Mutations in a nanobody directed at phosphoheptose isomerase

The site on phosphoheptose isomerase posed a mixed chemical problem. Aromatic and aliphatic side chains offered a surface to bury, but beside them lay acidic residues, lysines and exposed loop backbone, which need polar partners when a binder displaces their water.

Target sequence: MKYVVDIDGTICFPGEGDAVYTHARPREDRIRRINQLYIEGNEVIYLTSRGMGRYNNDRQKAHDEFYEFTKKQLCEWGCMFDALYLGKPSGDIYIDDKGVSDHEFFN

Starting nanobody: QLQLVESGGGLVQAGGSLRLSCTASGSVSTGGWFRQGPGKEREFVASINVSLDFTYYVDSVKGRFTISRDNAKNTLYLQMNSLKSEDTAVYYCAAKERLGGTFIYHWGKGTRVTVSS

Structure prediction before any mutation:
């Protein structure tokens, strides 16, 4: 199965202000759950809106600034994944027929 | 159909080294090693993701085992150093293959590693 997983608020607690990404703290129990999906043979993709709100949804600028940092951070947290994509539009609510809230998925 | 053939298993003294090989019949973007000890369930050992240039290891083998690849030969390797009796298991090569919009795992038949004290 293919899982597309959010980062901030989902597998980590974001930091504050300018340190929102650099001081994010991993949610180790959730990371272990997602890693188990990866180990069982599922495709795991991380998709994030990092930089999109900061740069008014400029996908290229968000990618150029945050992709390598985010990839390194996921590696440091021990996340297992098949791909990382930035450029998720920043929004308050996401409506999708395949969507599952983090609360519903992890609890 | 992707085929995987393991080799390099055998009997080795504790503290010794062994190198496992897994040759695939085609290109593998994500490959790994699992093992099954006597009376135990199959457990993850190591994986390599070629595109992201990442390797992952179970904690019990970190610093002792190294996964690597040779793309020209479609071969994955597991270098096992400082072997312990608890490393005794059948070692399975595994590869993720994308078919359409999903992944499936392909499994080798396994190669036995016995670590004697």
């Amino acid at each position: 199965m293919k899982y597309v997983v959010d980062i901030d608020g989902t597998i980590c607690f974001p930091g504050e202000g300018d340190a929102v990404y650099t001081h994010a703290r991993p949610r180790e129990d959730r990371i272990r759950r997602i890693n188990q999906l990866y180990i069982e043979g599922n495709e795991v993709i991380y998709l994030t809106s990092r930089g999109m709100g900061r740069y008014n949804n400029d996908r290229q600028k968000a990618h150029d600034e945050f992709y390598e940092f985010t990839k390194k951070q996921l590696c440091e947290w021990g996340c297992m994944f098949d791909a990382l994509y930035l450029g998720k539009p920043s929004g308050d609510i996401y409506i999708d027929d395949k969507g599952v809230s983090d609360h519903e998925f992890f609890n | 159909q992707l085929q995987l053939v393991e080799s390099g298993g055998g009997l080795v003294q504790a503290g010794g080294s062994l190198r496992l090989s897994c040759t695939a019949s085609g290109s593998v973007s994500t490959g790994g090693w699992f093992r099954q000890g006597p009376g135990k369930e199959r457990e993850f050992v190591a994986s390599i993701n070629v595109s992201l240039d990442f390797t992952y290891y179970v904690d019990s083998v970190k610093g002792r085992f190294t996964i690597s690849r040779d793309n020209a030969k479609n071969t994955l390797y597991l270098q096992m150093n400082s072997l312990k009796s608890e490393d005794t298991a059948v070692y399975y090569c595994a590869a993720k293959e994308r078919l359409g919009g999903t992944f499936i795992y392909h499994w080798g038949k396994g190669t036995r590693v016995t670590v004697s004290s």

All effects on binding described here, like the structures, came from computational prediction and were not measured. Residues are numbered sequentially along each chain, not by an antibody scheme, and belong to the nanobody unless marked as the target's.

At the start, Phe34 and Phe44 rested on target Ile39, while Leu52, Phe54 and Tyr56 covered the surface around target Met80 and Phe81. Lys96 and Arg98 formed salt bridges with target Asp82 and Glu43, respectively. This sequence was the first working design.

Candidate 1. Thr30→Ser/Lys96→Arg/Ile104→Val was predicted to bind better and became the working design. Arg96 kept the lysine's salt bridge to target Asp82 and its hydrogen bond to the backbone of target Asn42. It also lay against target Tyr38 and hydrogen-bonded to both its backbone and side chain. Ser30 only grazed the target and position 104 had no stable contact, so the guanidinium group, with its several donors, was the likeliest contributor, although it was not tested alone. Asn49 and Leu52 lost their hydrogen bonds to the target.

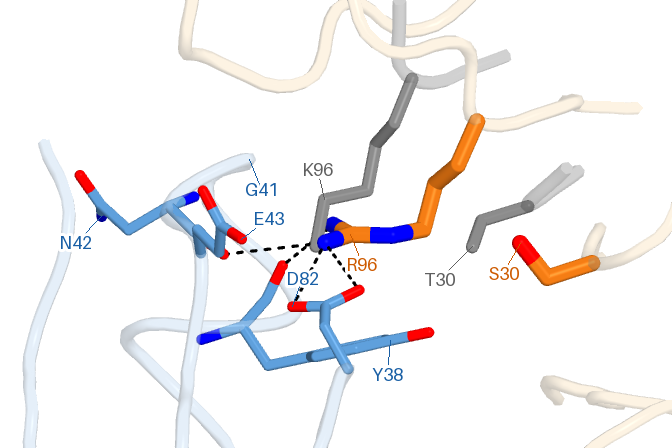
Lys96→Arg and Thr30→Ser near target Tyr38, Asn42 and Asp82, with old side chains gray, new ones orange and target residues blue. In every panel, a dashed line is a polar contact in that particular model; a bond that most other predictions lack is treated as absent in the text.

Candidate 2. Asn49→Tyr came out far behind in the prediction. Asn49 had lightly touched target Tyr38 and Phe81, and the mutant could not be placed reliably on the target. There may have been too little room for a ring.

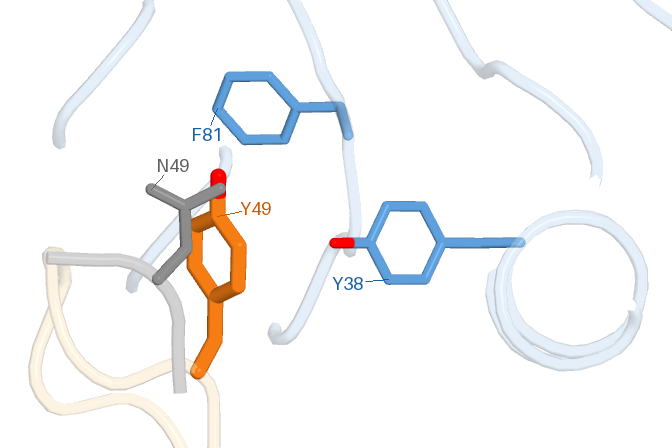
Asn49→Tyr beside target Tyr38 and Phe81.

Candidate 3. Ser47→Tyr/Phe54→Ile was predicted to be harmful. Tyr47 turned a marginal contact with target Tyr38 into packing and a hydrogen bond, and Leu52 regained its bond to target Lys71. However, Ile54 exchanged target Met80 for Cys75 while keeping target Phe81, and Phe44 left target Ile39. The lost hydrophobic packing perhaps outweighed the added bonds.

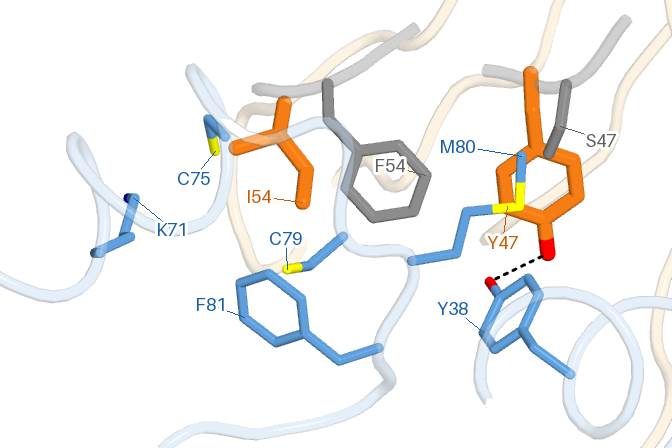
Phe54→Ile and Ser47→Tyr with target Tyr38, Cys75, Met80 and Phe81.

Candidate 4. With Tyr56→Phe/Tyr105→Pro, the nanobody was predicted to bind much worse, and no dependable complex emerged. Tyr56 had rested on target Gly78 and Met80, while Tyr105 had covered target Gly41 and hydrogen-bonded to the backbone of target Ile39. Phenylalanine lacks the hydroxyl, and proline removes the aromatic ring and constrains the backbone, so either could have been responsible.

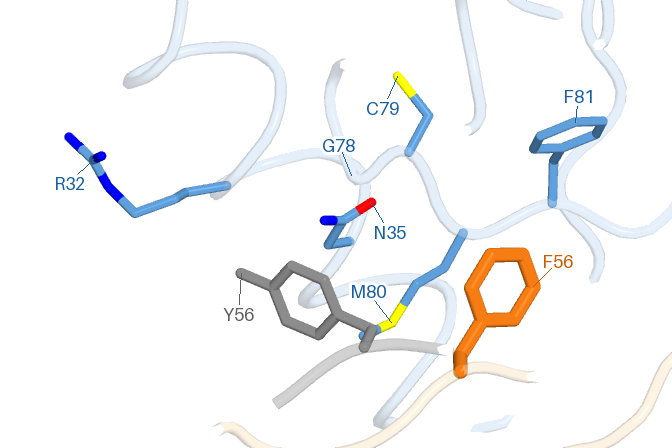
Tyr56→Phe near target Gly78, Cys79 and Met80.

Candidate 5. Arg96→Ile/Phe103→Tyr was predicted to be very harmful, and its binding geometry was uncertain. Isoleucine cannot supply the arginine's hydrogen bonds or salt bridge. That probably mattered more than adding a hydroxyl to Phe103, which had lain against target Glu43 and Asp82, but the effects were not separated.

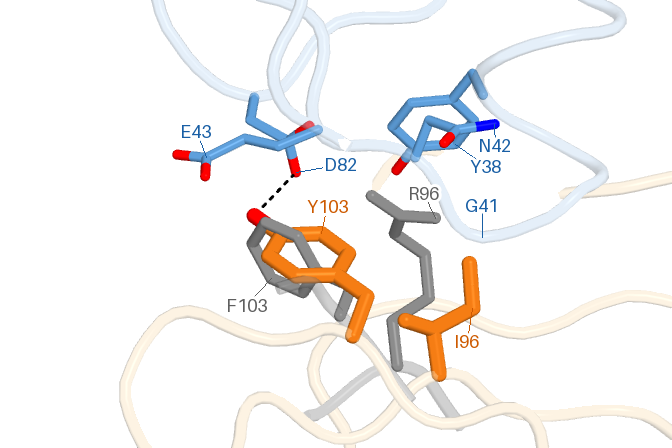
Arg96→Ile and Phe103→Tyr with target Tyr38, Glu43 and Asp82.

Candidate 6. Ser30→Tyr/Gly101→Lys came out behind in the prediction. Ser30 had only brushed target Tyr38, and Gly101 had no lasting partner. Without a trustworthy model of the new complex, the contacts did not explain the result.

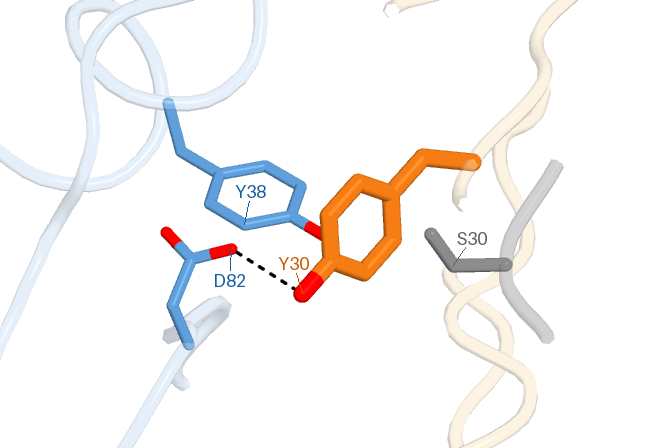
Ser30→Tyr near target Tyr38 and Asp82.

Candidate 7. Ser30→Tyr alone was also predicted to bind worse, again without a reliable placement. The tyrosine was therefore sufficient for a setback, possibly because it crowded the region where Arg96 met target Tyr38.

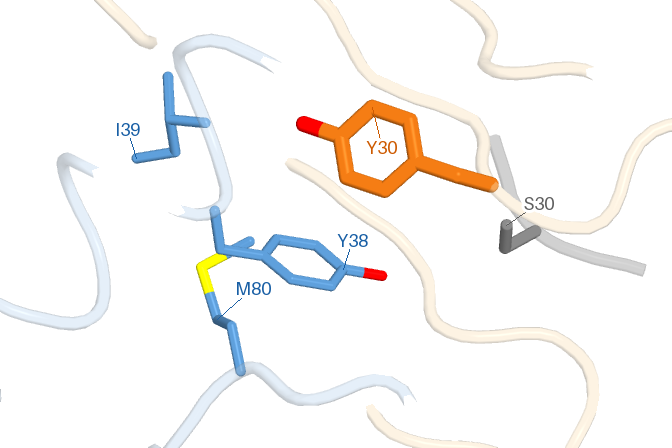
Ser30→Tyr with target Tyr38, Ile39 and Met80.

Candidate 8. Phe54→Ser/Glu97→Gln/Thr102→Glu was predicted to be harmful. Ser54 gave up the ring's packing against target Met80 and Phe81 and scarcely reached target Cys75. Position 97 had no stable contact before or after, and position 102 lost faint ones with target Met1 and Gly41. Removal of the ring was the most plausible cause.

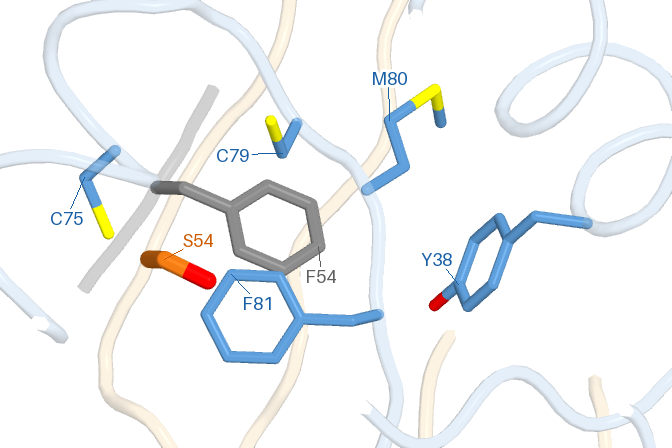
Phe54→Ser beside target Cys75, Met80 and Phe81.

Candidate 9. The prediction put Tyr56→Trp/Arg96→Thr far behind and gave no credible bound arrangement. Threonine is uncharged and probably too short to span target Tyr38, Asn42 and Asp82 as Arg96 had. Tryptophan may also have fitted poorly against target Gly78 and Met80.

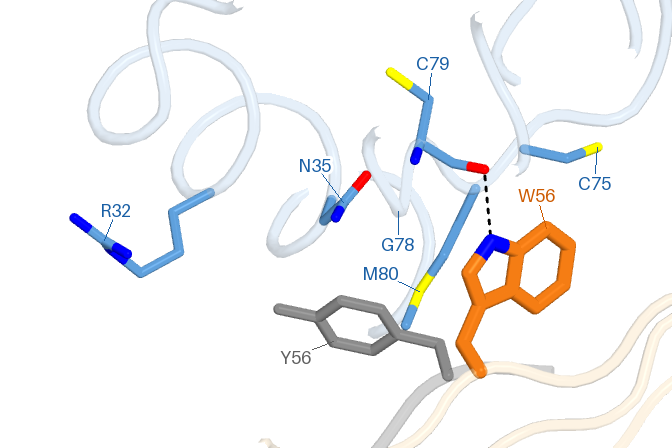
Tyr56→Trp near target Gly78, Cys79 and Met80.

Candidate 10. Tyr56→Asp/Phe103→Ser was predicted to bind much worse, and its new contacts could not be established. Two rings were removed, one from target Gly78 and Met80 and the other from target Glu43 and Asp82. Small polar side chains presumably could not replace that buried surface.

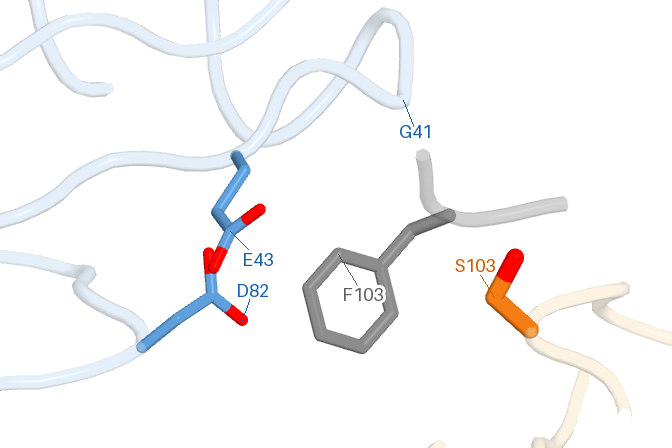
Phe103→Ser, overlaid on the working design's pose, with target Gly41, Glu43 and Asp82.

Candidate 11. Ser47→Lys/Arg96→Asp/Gly101→Ala was predicted to be strongly harmful and yielded no well-defined complex. Asp96 put a negative charge where arginine had paired with target Asp82, making repulsion a reasonable inference. Lys47 also added length and charge where serine had skimmed target Tyr38 and Met80, whereas Gly101 had no persistent contact to lose.

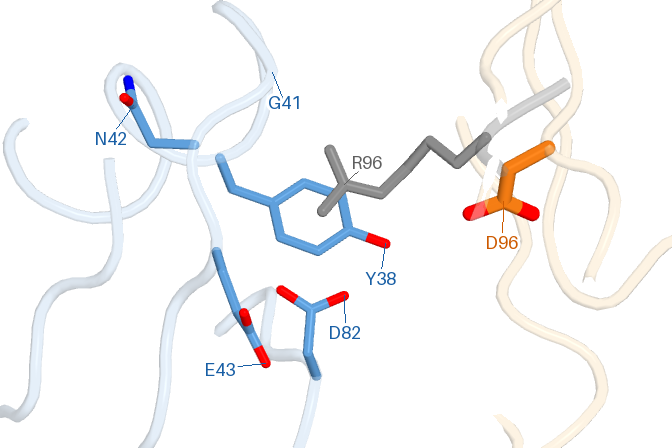
Arg96→Asp, overlaid on the working design's pose, with target Tyr38, Asn42 and Asp82.

Candidate 12. Ser30→Arg/Gly101→Asp/Tyr105→Phe came out behind in the prediction despite several new contacts. Asp101 formed a salt bridge with target Lys2, and Asn49 and Tyr56 gained hydrogen bonds to the target backbone. Arg30 engaged target Tyr38, Asn42 and Asp82, the partners of Arg96, while Arg96 lost its bond to the backbone of target Tyr38, suggesting that the arginines competed. In addition, Phe105 lacked the bond to the backbone of target Ile39, Phe54 exchanged target Met80 for Lys71, and Tyr56 left target Gly78.

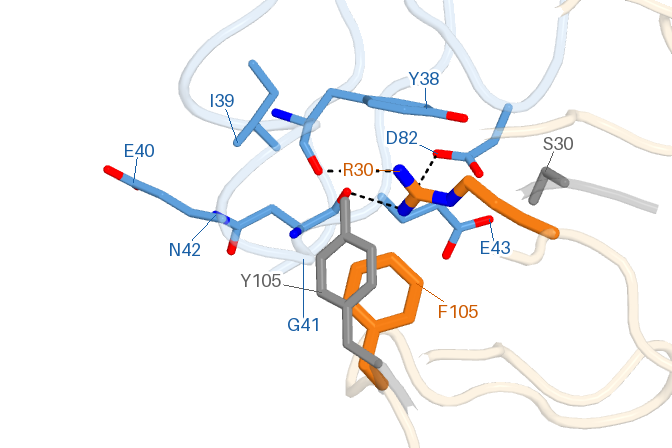
Ser30→Arg and Tyr105→Phe with target Tyr38, Ile39, Gly41, Asn42 and Asp82.

Candidate 13. Phe103→Ile was predicted to be helpful and was carried into the working design. The side chain stayed against target Glu43 but exchanged target Asp82 for Gly41, and Tyr105 gained a hydrogen bond to the backbone of target Tyr38. The smaller, branched residue may have let this segment settle closer to the target loop.

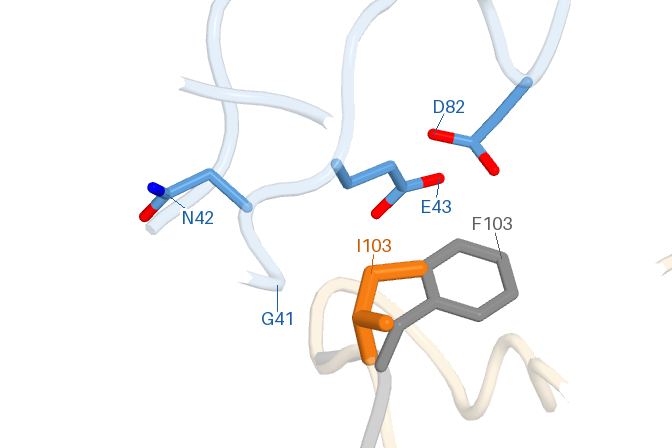
Phe103→Ile beside target Gly41, Glu43 and Asp82.

Candidate 14. Phe54→Trp/Arg98→Lys came out ahead in the prediction, and both mutations were kept. In the working design, Phe54 had contacted target Cys75, Met80 and Phe81. Trp54 retained these, reached target Tyr38 and hydrogen-bonded to the backbone of target Phe81. Lys98 preserved the packing and salt bridge with target Glu43 but sat near the like charge of target Lys2. The indole's larger face and NH donor offered the likelier explanation, although neither mutation was isolated.

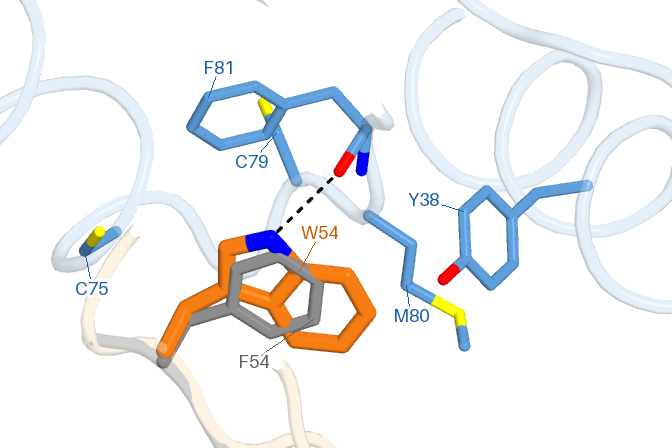
Phe54→Trp with target Tyr38, Cys75, Met80 and Phe81.

Candidate 15. Trp54→Tyr/Tyr56→Thr/Arg96→Val was predicted to bind far worse and could not be positioned with confidence. The mutations shrank two side chains that had covered target Met80 and removed the arginine's polar network. Any of these losses could have contributed.

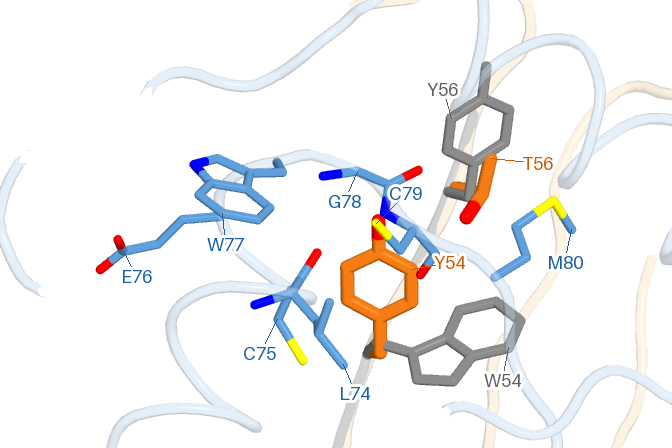
Trp54→Tyr and Tyr56→Thr, overlaid on the working design's pose, with target Cys75, Gly78 and Met80.

Candidate 16. Ser47→Tyr/Asp53→Arg/Tyr56→Glu came out far behind in the prediction. Tyr47 gained packing against target Tyr38, Ile39 and Met80, while Arg53 lost the aspartate's glancing contact with target Cys75. Glu56 left target Gly78 and lay against target Ile39 and Met80, where a carboxylate would probably be costly to desolvate.

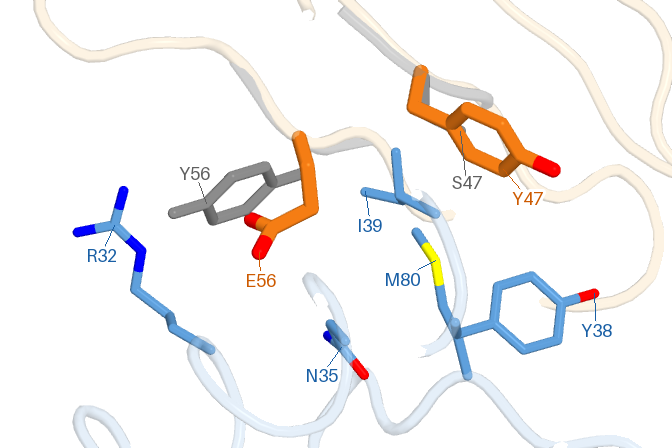
Tyr56→Glu and Ser47→Tyr near target Tyr38, Ile39 and Met80, with the earlier binder overlaid on the new pose.

Candidate 17. Ser47→Glu/Asn49→Ser/Tyr56→Thr was predicted to be very harmful. Glu47 hydrogen-bonded to target Tyr38 and Thr56 to the backbone of target Gly78, and both contacted target Met80. Ser49 lost the asparagine's light contacts, and Tyr105 lost its bonds to the backbone of target Tyr38 and Ile39. The new bonds apparently did not offset these losses, the missing ring and a charge beside nonpolar surface.

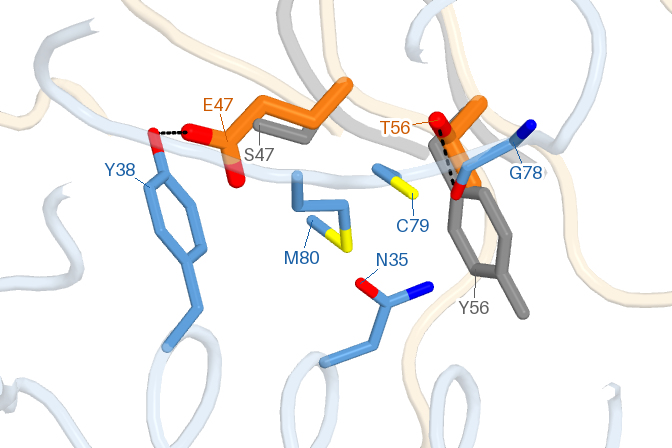
Tyr56→Thr and Ser47→Glu with target Tyr38, Gly78 and Met80.

The best design overall was candidate 14, which carried Thr30→Ser/Phe54→Trp/Lys96→Arg/Arg98→Lys/Phe103→Ile/Ile104→Val. It was predicted to bind far better than the starting nanobody, with a confidently modelled interface.

Final sequence: QLQLVESGGGLVQAGGSLRLSCTASGSVSSGGWFRQGPGKEREFVASINVSLDWTYYVDSVKGRFTISRDNAKNTLYLQMNSLKSEDTAVYYCAAREKLGGTIVYHWGKGTRVTVSS

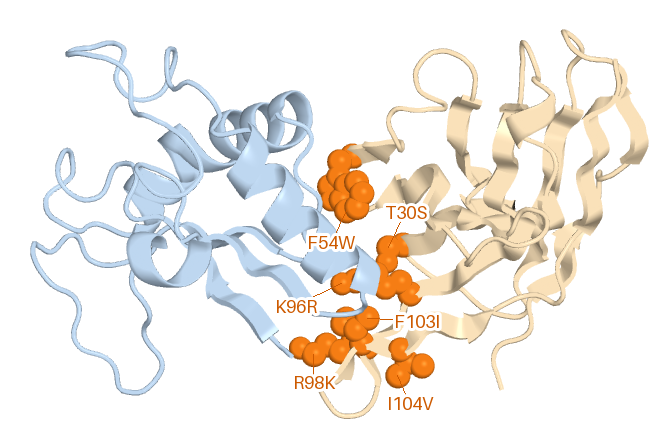
The whole final complex, with the target pale blue, the nanobody pale orange and side chains that differ from the start as orange spheres.

The predictions favored aromatic cover over the target's nonpolar patch, with Trp54 against target Tyr38, Cys75, Met80 and Phe81, and Tyr56 against target Gly78 and Met80. Phe34, Phe44 and Leu52 added packing but were never varied. On the polar side, they favored Arg96 linking target Tyr38, Asn42 and Asp82, a compact hydrophobic Ile103 by target Gly41, and Tyr105 bonded to exposed backbone. A basic residue at position 98 paired with target Glu43.

Every candidate that replaced Tyr56 or Arg96 was predicted to bind far worse, although each also carried other mutations. The predictions likewise disfavored tyrosine at positions 30 and 49 and, within combinations, smaller residues at 54, bulky or charged residues at 47, and a second arginine reaching for the partners of Arg96.